Side-chain swaps in a nanobody against a bacterial tRNA methyltransferase

The target, a bacterial tRNA (guanine-N(7)-)-methyltransferase: MFDPEIPASRPGPWDWADLFGRSAAVELELGFGKGRFLLESARAQPATDFVGVELSRKWFRDAKRRMQKHEDCPENLRIVCAEAMDLLARKVPDASLAALHVYHPDPWPKRRHHKRRLLGPRFLAEATRAIAPGGELRVTTDHAGYAARIAALLAAPPGFAAMDWPADALPNTHFEAKYRLEGRPIHRFRLRREES

The starting binder, a nanobody: QVQLQESGGGLVQPGGSLRLSCAASGSVSGINYVGWYRQDPGKGRELVALIENDGILTYAGSVKGRFTISRDNAKNTVYLEMSSLKPEDTAVYYCNAAKSDETGSMRFFWGQGTQVTVSS

Predicted structure:
Amino acid sequence: MFDPEIPASRPGPWDWADLFGRSAAVELELGFGKGRFLLESARAQPATDFVGVELSRKWFRDAKRRMQKHEDCPENLRIVCAEAMDLLARKVPDASLAALHVYHPDPWPKRRHHKRRLLGPRFLAEATRAIAPGGELRVTTDHAGYAARIAALLAAPPGFAAMDWPADALPNTHFEAKYRLEGRPIHRFRLRREES
Amino acid sequence: QVQLQESGGGLVQPGGSLRLSCAASGSVSGINYVGWYRQDPGKGRELVALIENDGILTYAGSVKGRFTISRDNAKNTVYLEMSSLKPEDTAVYYCNAAKSDETGSMRFFWGQGTQVTVSS
């Protein structure tokens, strides 16, 4: 049975080619939750390597169990149970990601908790470092207040250009239809790291 | 779809004050925030201050305590009151607004910019 787990204790910075046993584009999801995006993406894009981090031990174990079910866990998938900023800052090599995905990060709606939010100036500095030229940052949220803060952070980030997120390119077209039926707007951000 | 017009920039001595205005027009309903960015020649734009739709304020550390952002909803206008100005505040100041389109993609709208120059 293939085990996709990377131990959080493995010292960084990591070497993606060593971890995956091949040289390929690498995409990282922060806070993968149930792991649906990772699993579907790894299956749909076997030539790309996918890594995910999840802080919740319960969510992590449940997602890992689902990924290993039926002995068909894709070998281009890796997961780690860790704090997202710690992984990004300490484990992810410079200019090594083809895409960084942050979908529905915890909004921490009370003002006293806003310092717990993943997306802020430190995150942008680490994303800028970690994403390769030509690589992408993709973010979604359904929380209007957090969307405003994310928009302010991402309005003119140095070294990135905003991109359209066309409906036919959406990895969450299924989610958009679901949330439209529920009446919840989804705020989406797509940026490309500029060539130097 | 959203038009932003800045005014109030100019030349001022160190320690002086200025008030910038940003009037929004067009399809202004559904704006997530309005705010101010500034840009030195050859550098990227940096956040100065913003006001969210629910009234939450954010300031860059370099301006906290010296600048105040406020809003007049009846005029669809956001203000930046700048005091204790320093030569380091010299920049082009841009009004910025963000609004999601009907597909959920975040759209950014910018004014043309207004020059603030602080020199003795």

The site combines a helical face of the target, including Ala148, Arg149, Ala151 and Ala152, with a strand running from His187 to Phe189 and nearby loops. Numbering is sequential along each chain and follows no antibody scheme. All structures and outcomes here come from computation rather than experiment. Each round makes one swap in the working design, the best binder so far.

Q: Ala98, in the binder's CDR3, grazes target Ala151. Does predicted binding survive Ala98→Val intact?

A: No, it weakens, and Ala98 stays. The variant cannot be placed reliably on the target, so its contacts are unknown. A branched side chain may be too bulky here.

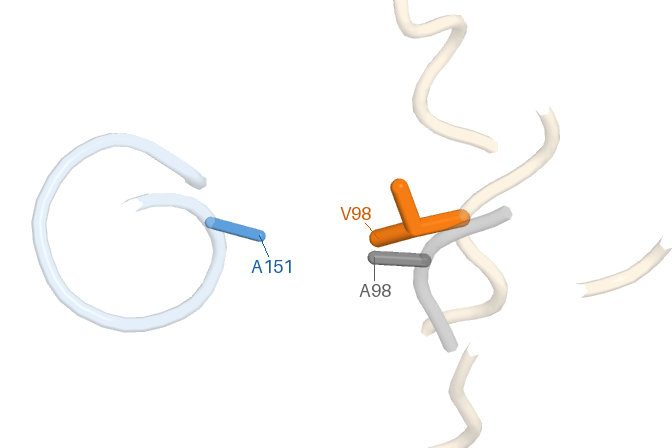
Ala98→Val beside target Ala151, with the old side chain gray, the new one orange and the target's residues blue. Only one of the repeated predictions is pictured each time, with dashes for its possible hydrogen bonds; the text follows the consensus of the predictions, so the two can differ.

Q: CDR3 Ser105 lightly brushes target Trp165 and Arg188. Would Ser105→Asn tighten or loosen the modelled grip?

A: Tighten it greatly, and Asn105 joins the working design. It rests against Trp165 and hydrogen-bonds to that residue's backbone. The longer amide probably reaches a partner that serine cannot.

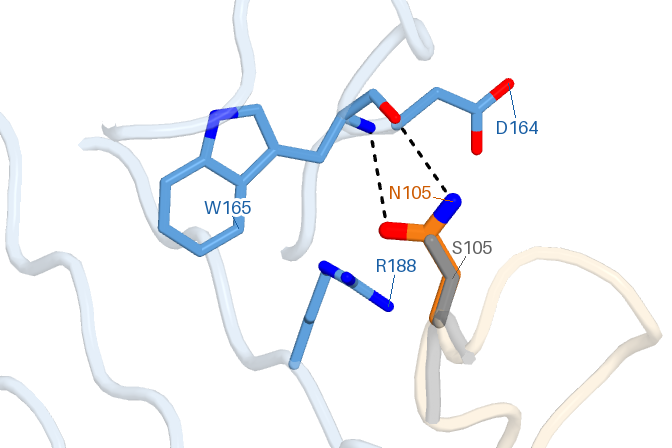
Ser105→Asn with target Asp164, Trp165 and Arg188.

Q: Binder Ala98 still just reaches target Ala151. What is the predicted binding consequence of Ala98→Leu?

A: Sharply reduced binding, so alanine remains. Again no trustworthy complex emerges. Both larger side chains fare poorly, which suggests there is little spare room.

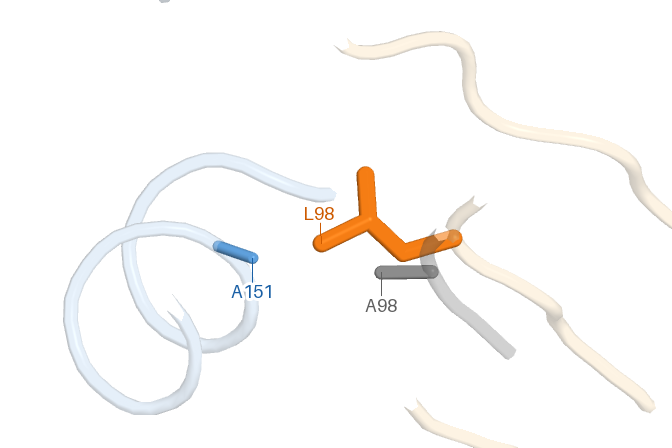
Ala98→Leu near target Ala151.

Q: CDR3 Ser100 hydrogen-bonds to target His187. Can you tell whether Ser100→Thr improves or worsens predicted binding?

A: It improves it, and Thr100 is carried forward. Threonine keeps the hydrogen bond and also leans against His187. Its extra methyl group likely adds packing without sacrificing the hydroxyl.

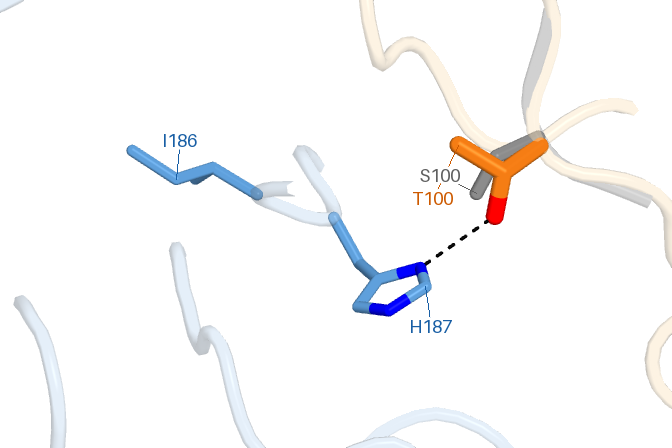
Ser100→Thr with target Ile186 and His187.

Q: CDR1 Tyr33 lies across target Ala148, Ala151 and Ala152. In what direction, if any, would Tyr33→Trp move computed binding?

A: Steeply downward, so Tyr33 stays. Tryptophan trades Ala152 for target Ala147. Binder Phe108 gains contact with target Phe189, but binder Thr58, Thr100 and Met106 lose their packing against target Arg149, His187 and Ala151, respectively. The larger ring seems to unsettle the wider interface.

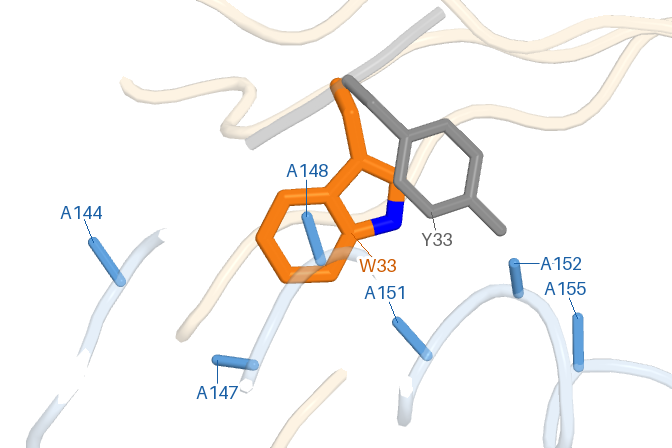
Tyr33→Trp among target residues including Ala147, Ala148, Ala151 and Ala152.

Q: CDR3 Phe108 rests on target Ala151 and Ala155. Where does the Phe108→Asn variant land relative to the working design?

A: Far below it in the predictions, and Phe108 is kept. Asparagine touches only Ala155, and a hydrogen bond gained between binder Tyr33 and the backbone of target Ala151 does not compensate. A small polar group probably covers this hydrophobic patch poorly.

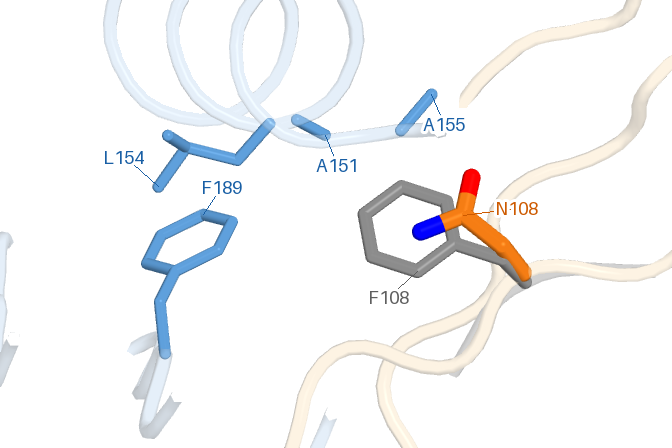
Phe108→Asn with target Ala151, Leu154, Ala155 and Phe189.

Q: CDR1 Asn32 makes glancing contact with target His187. Does predicted binding survive Asn32→Thr intact?

A: Yes, about unchanged, so the working design retains Asn32. Threonine settles against target Ala148, but that contact apparently adds little overall.

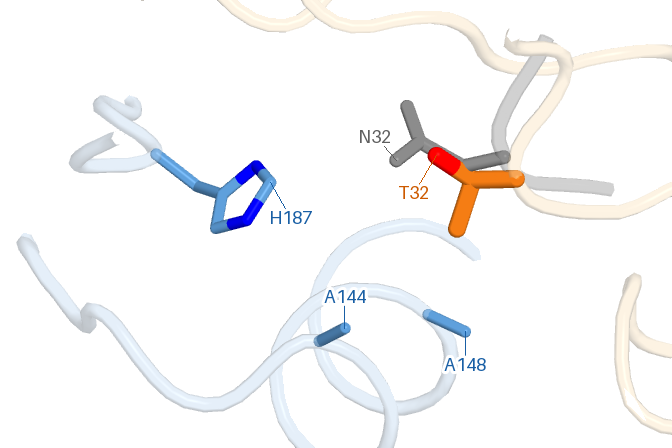
Asn32→Thr with target Ala144, Ala148 and His187.

Q: CDR2 Leu50 skims target Arg149 and Ala152. Would Leu50→Lys tighten or loosen the modelled grip?

A: Loosen it, and Leu50 stays. Lysine presses against Ala152, but binder Thr58 loses both its hydrogen bond and its packing with Arg149. A positive charge placed near that arginine may repel it.

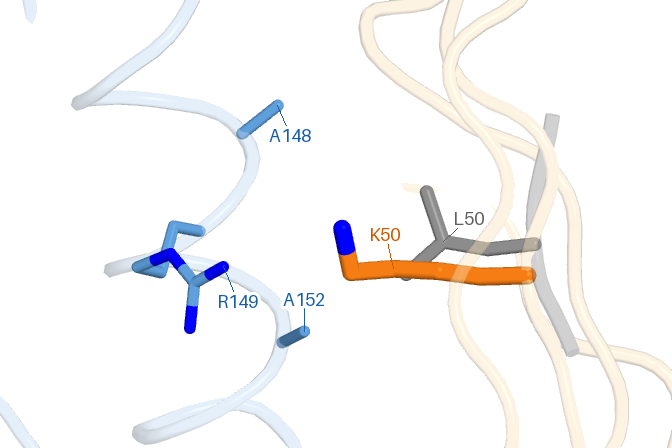
Leu50→Lys with target Ala148, Arg149 and Ala152.

Q: Binder Asn32 remains at the fringe of target His187. What does Asn32→His mean for predicted binding?

A: Greatly enhanced binding, and His32 enters the working design. It lies against target Ala148, while binder Met106 loses contact with His187. Threonine also reached Ala148 without benefit, so the contacts alone do not explain the gain. The flat ring may fit the helix surface better.

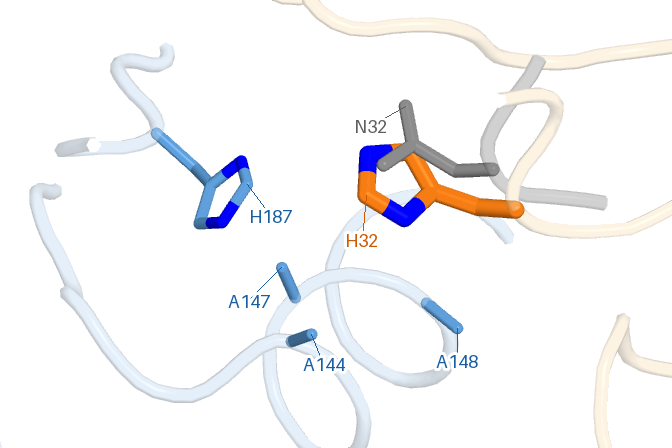
Asn32→His with target Ala144, Ala147, Ala148 and His187.

Q: Binder Tyr33 still covers target Ala148, Ala151 and Ala152. Does Tyr33→Phe improve or worsen predicted binding?

A: It worsens it, so tyrosine is retained. Phenylalanine holds Ala151 and Ala152 but lets go of Ala148. Taken with the tryptophan result, this suggests that both tyrosine's ring size and its hydroxyl matter to the fit.

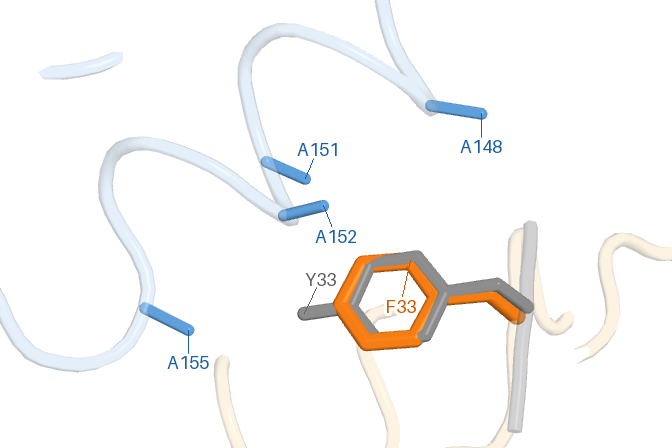
Tyr33→Phe with target Ala148, Ala151, Ala152 and Ala155.

Q: CDR3 Thr103 hydrogen-bonds through its backbone to target Arg188. Which way, if any, would Thr103→Ser move computed binding?

A: It stays about level, and Thr103 is left in place. Serine makes the same backbone bond, so the lost methyl group probably contributes little.

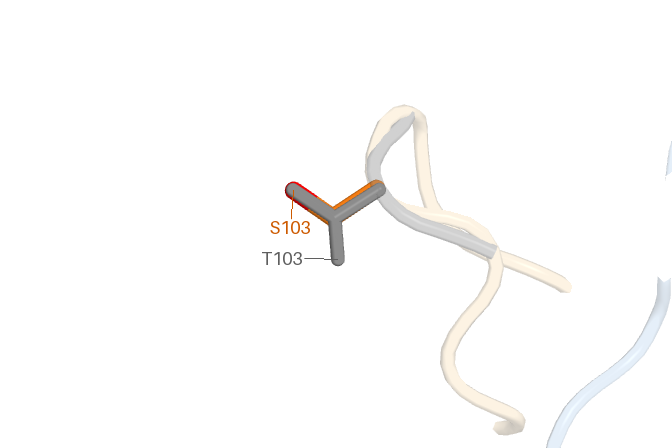
Thr103→Ser, with no target residue close enough to be drawn.

Q: CDR3 Met106 nestles against target Ala151 and Phe189 and pairs backbone to backbone with target Arg188. Where does Met106→Ser land relative to the working design?

A: Far below it in predicted binding, so Met106 stays. Serine keeps the pairing and the Phe189 contact, and even adds a hydrogen bond to the Arg188 backbone. However, it loses Ala151, and binder Tyr37 loses its packing against target Ala155. Methionine's long nonpolar chain likely fills space between helix and strand that serine leaves empty.

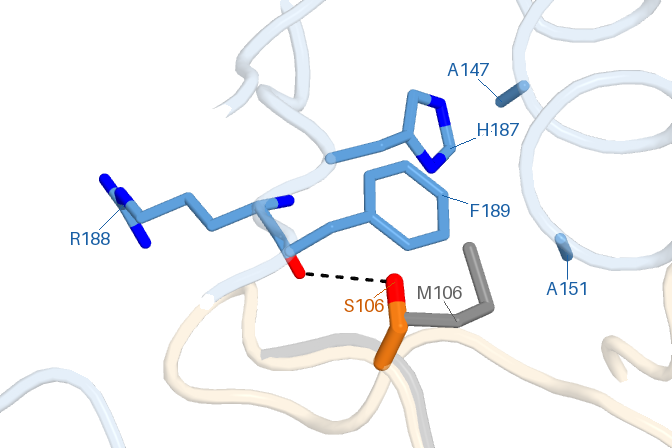
Met106→Ser among target residues including Ala151, Arg188 and Phe189.

Q: Binder Phe108 now sits against target Ala151, Leu154 and Ala155. Does predicted binding survive Phe108→Asp intact?

A: No, it weakens severely, and phenylalanine remains. The variant has no dependable modelled position on the target. As with asparagine, the aromatic cover is gone, and burying a charge on this patch would probably be costly too.

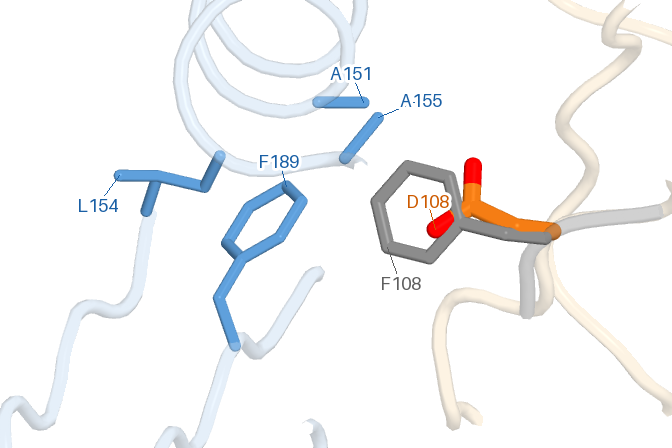
Phe108→Asp with target Ala151, Leu154, Ala155 and Phe189.

Q: CDR2 Glu52 contacts target Ala148 and forms a salt bridge with target Arg149. Would Glu52→Gln tighten or loosen the modelled grip?

A: Neither, likely, and Glu52 stays. Glutamine keeps the Ala148 contact while giving up the salt bridge. The charge pair may be worth little, as is common when water competes for both partners.

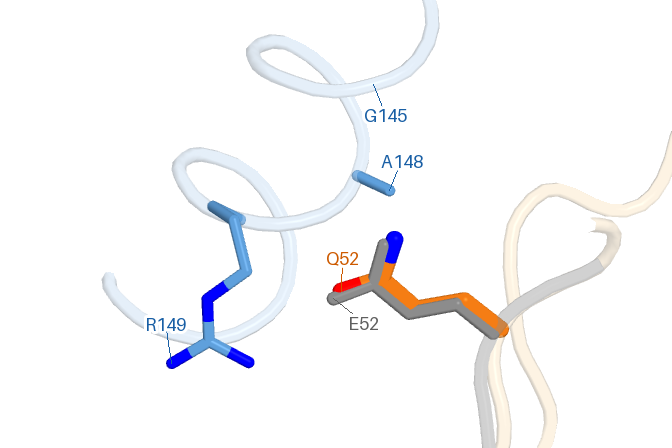
Glu52→Gln with target Gly145, Ala148 and Arg149.

Q: CDR3 Gly104 shares a backbone hydrogen bond with target Arg188. What is the predicted consequence of Gly104→Gln?

A: Essentially unaltered binding, so Gly104 is kept. Glutamine preserves that bond, lies along target Ile186 and Arg188, and hydrogen-bonds to the Ile186 backbone. The contacts do not explain why these additions bring no gain.

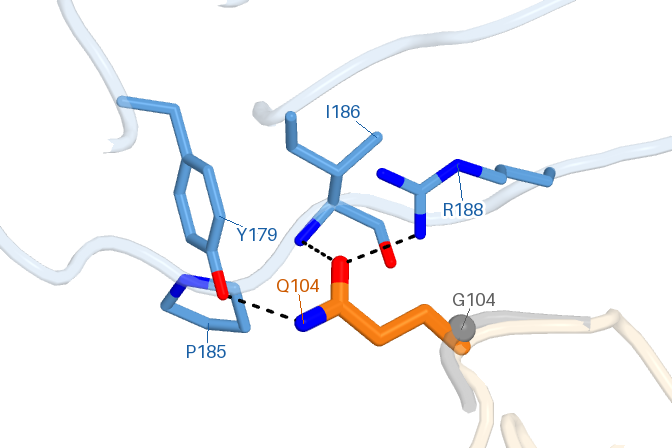
Gly104→Gln with target Tyr179, Pro185, Ile186 and Arg188.

Q: Asn96, at the base of CDR3, only grazes target Ala155. Does Asn96→Lys improve or worsen predicted binding?

A: It worsens it greatly, and Asn96 stays. No reliable arrangement is found for the complex. A long, charged side chain may crowd this spot or disturb the loop.

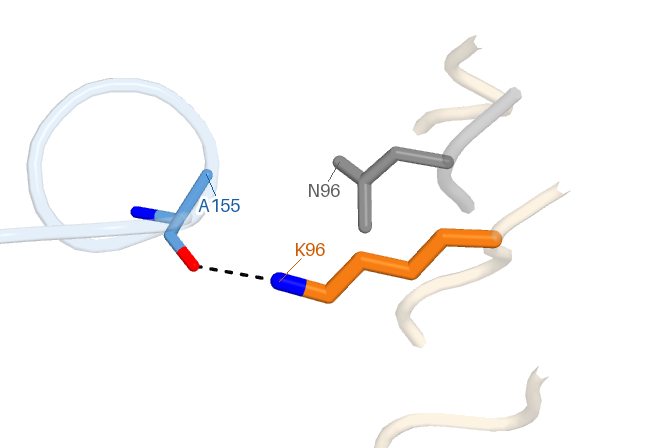
Asn96→Lys near target Ala155.

The best design overall carries Ser105→Asn, Ser100→Thr and Asn32→His. It is predicted to bind far better than the starting nanobody, and its interface is modelled with confidence.

The final sequence: QVQLQESGGGLVQPGGSLRLSCAASGSVSGIHYVGWYRQDPGKGRELVALIENDGILTYAGSVKGRFTISRDNAKNTVYLEMSSLKPEDTAVYYCNAAKTDETGNMRFFWGQGTQVTVSS

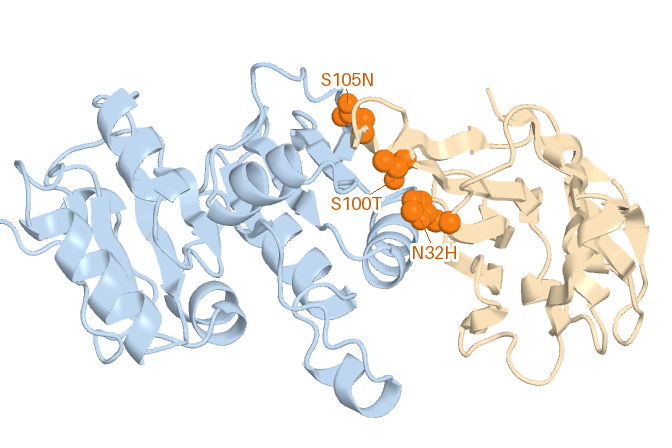
The whole final complex, with the target pale blue, the binder pale orange and the side chains that differ from the start shown as orange spheres.

The predictions favor a binder that covers the target's alanine-rich face with well-fitted side chains. That means tyrosine at binder position 33 over target Ala148, Ala151 and Ala152, and histidine at 32 beside Ala148. It also means hydrophobic bulk at 106 and 108, where methionine spans target Ala151 and Phe189 and phenylalanine covers Ala151, Leu154 and Ala155. Framework Tyr37 and Trp110 border this patch, though neither is varied here.

Along the target's strand and neighboring loop, the predictions favor polar side chains that both pack and hydrogen-bond: threonine at binder position 100 for target His187, and asparagine at 105 for target Trp165. Binder positions 103 and 104 hold target Arg188 through their backbones and tolerate the swaps tried, while position 52 does about as well without its charge.

The changes to avoid, as modelled, are larger side chains at binder position 98, lysine at 50 or 96, tryptophan or phenylalanine at 33, and small polar or charged residues in place of the hydrophobic pair at 106 and 108.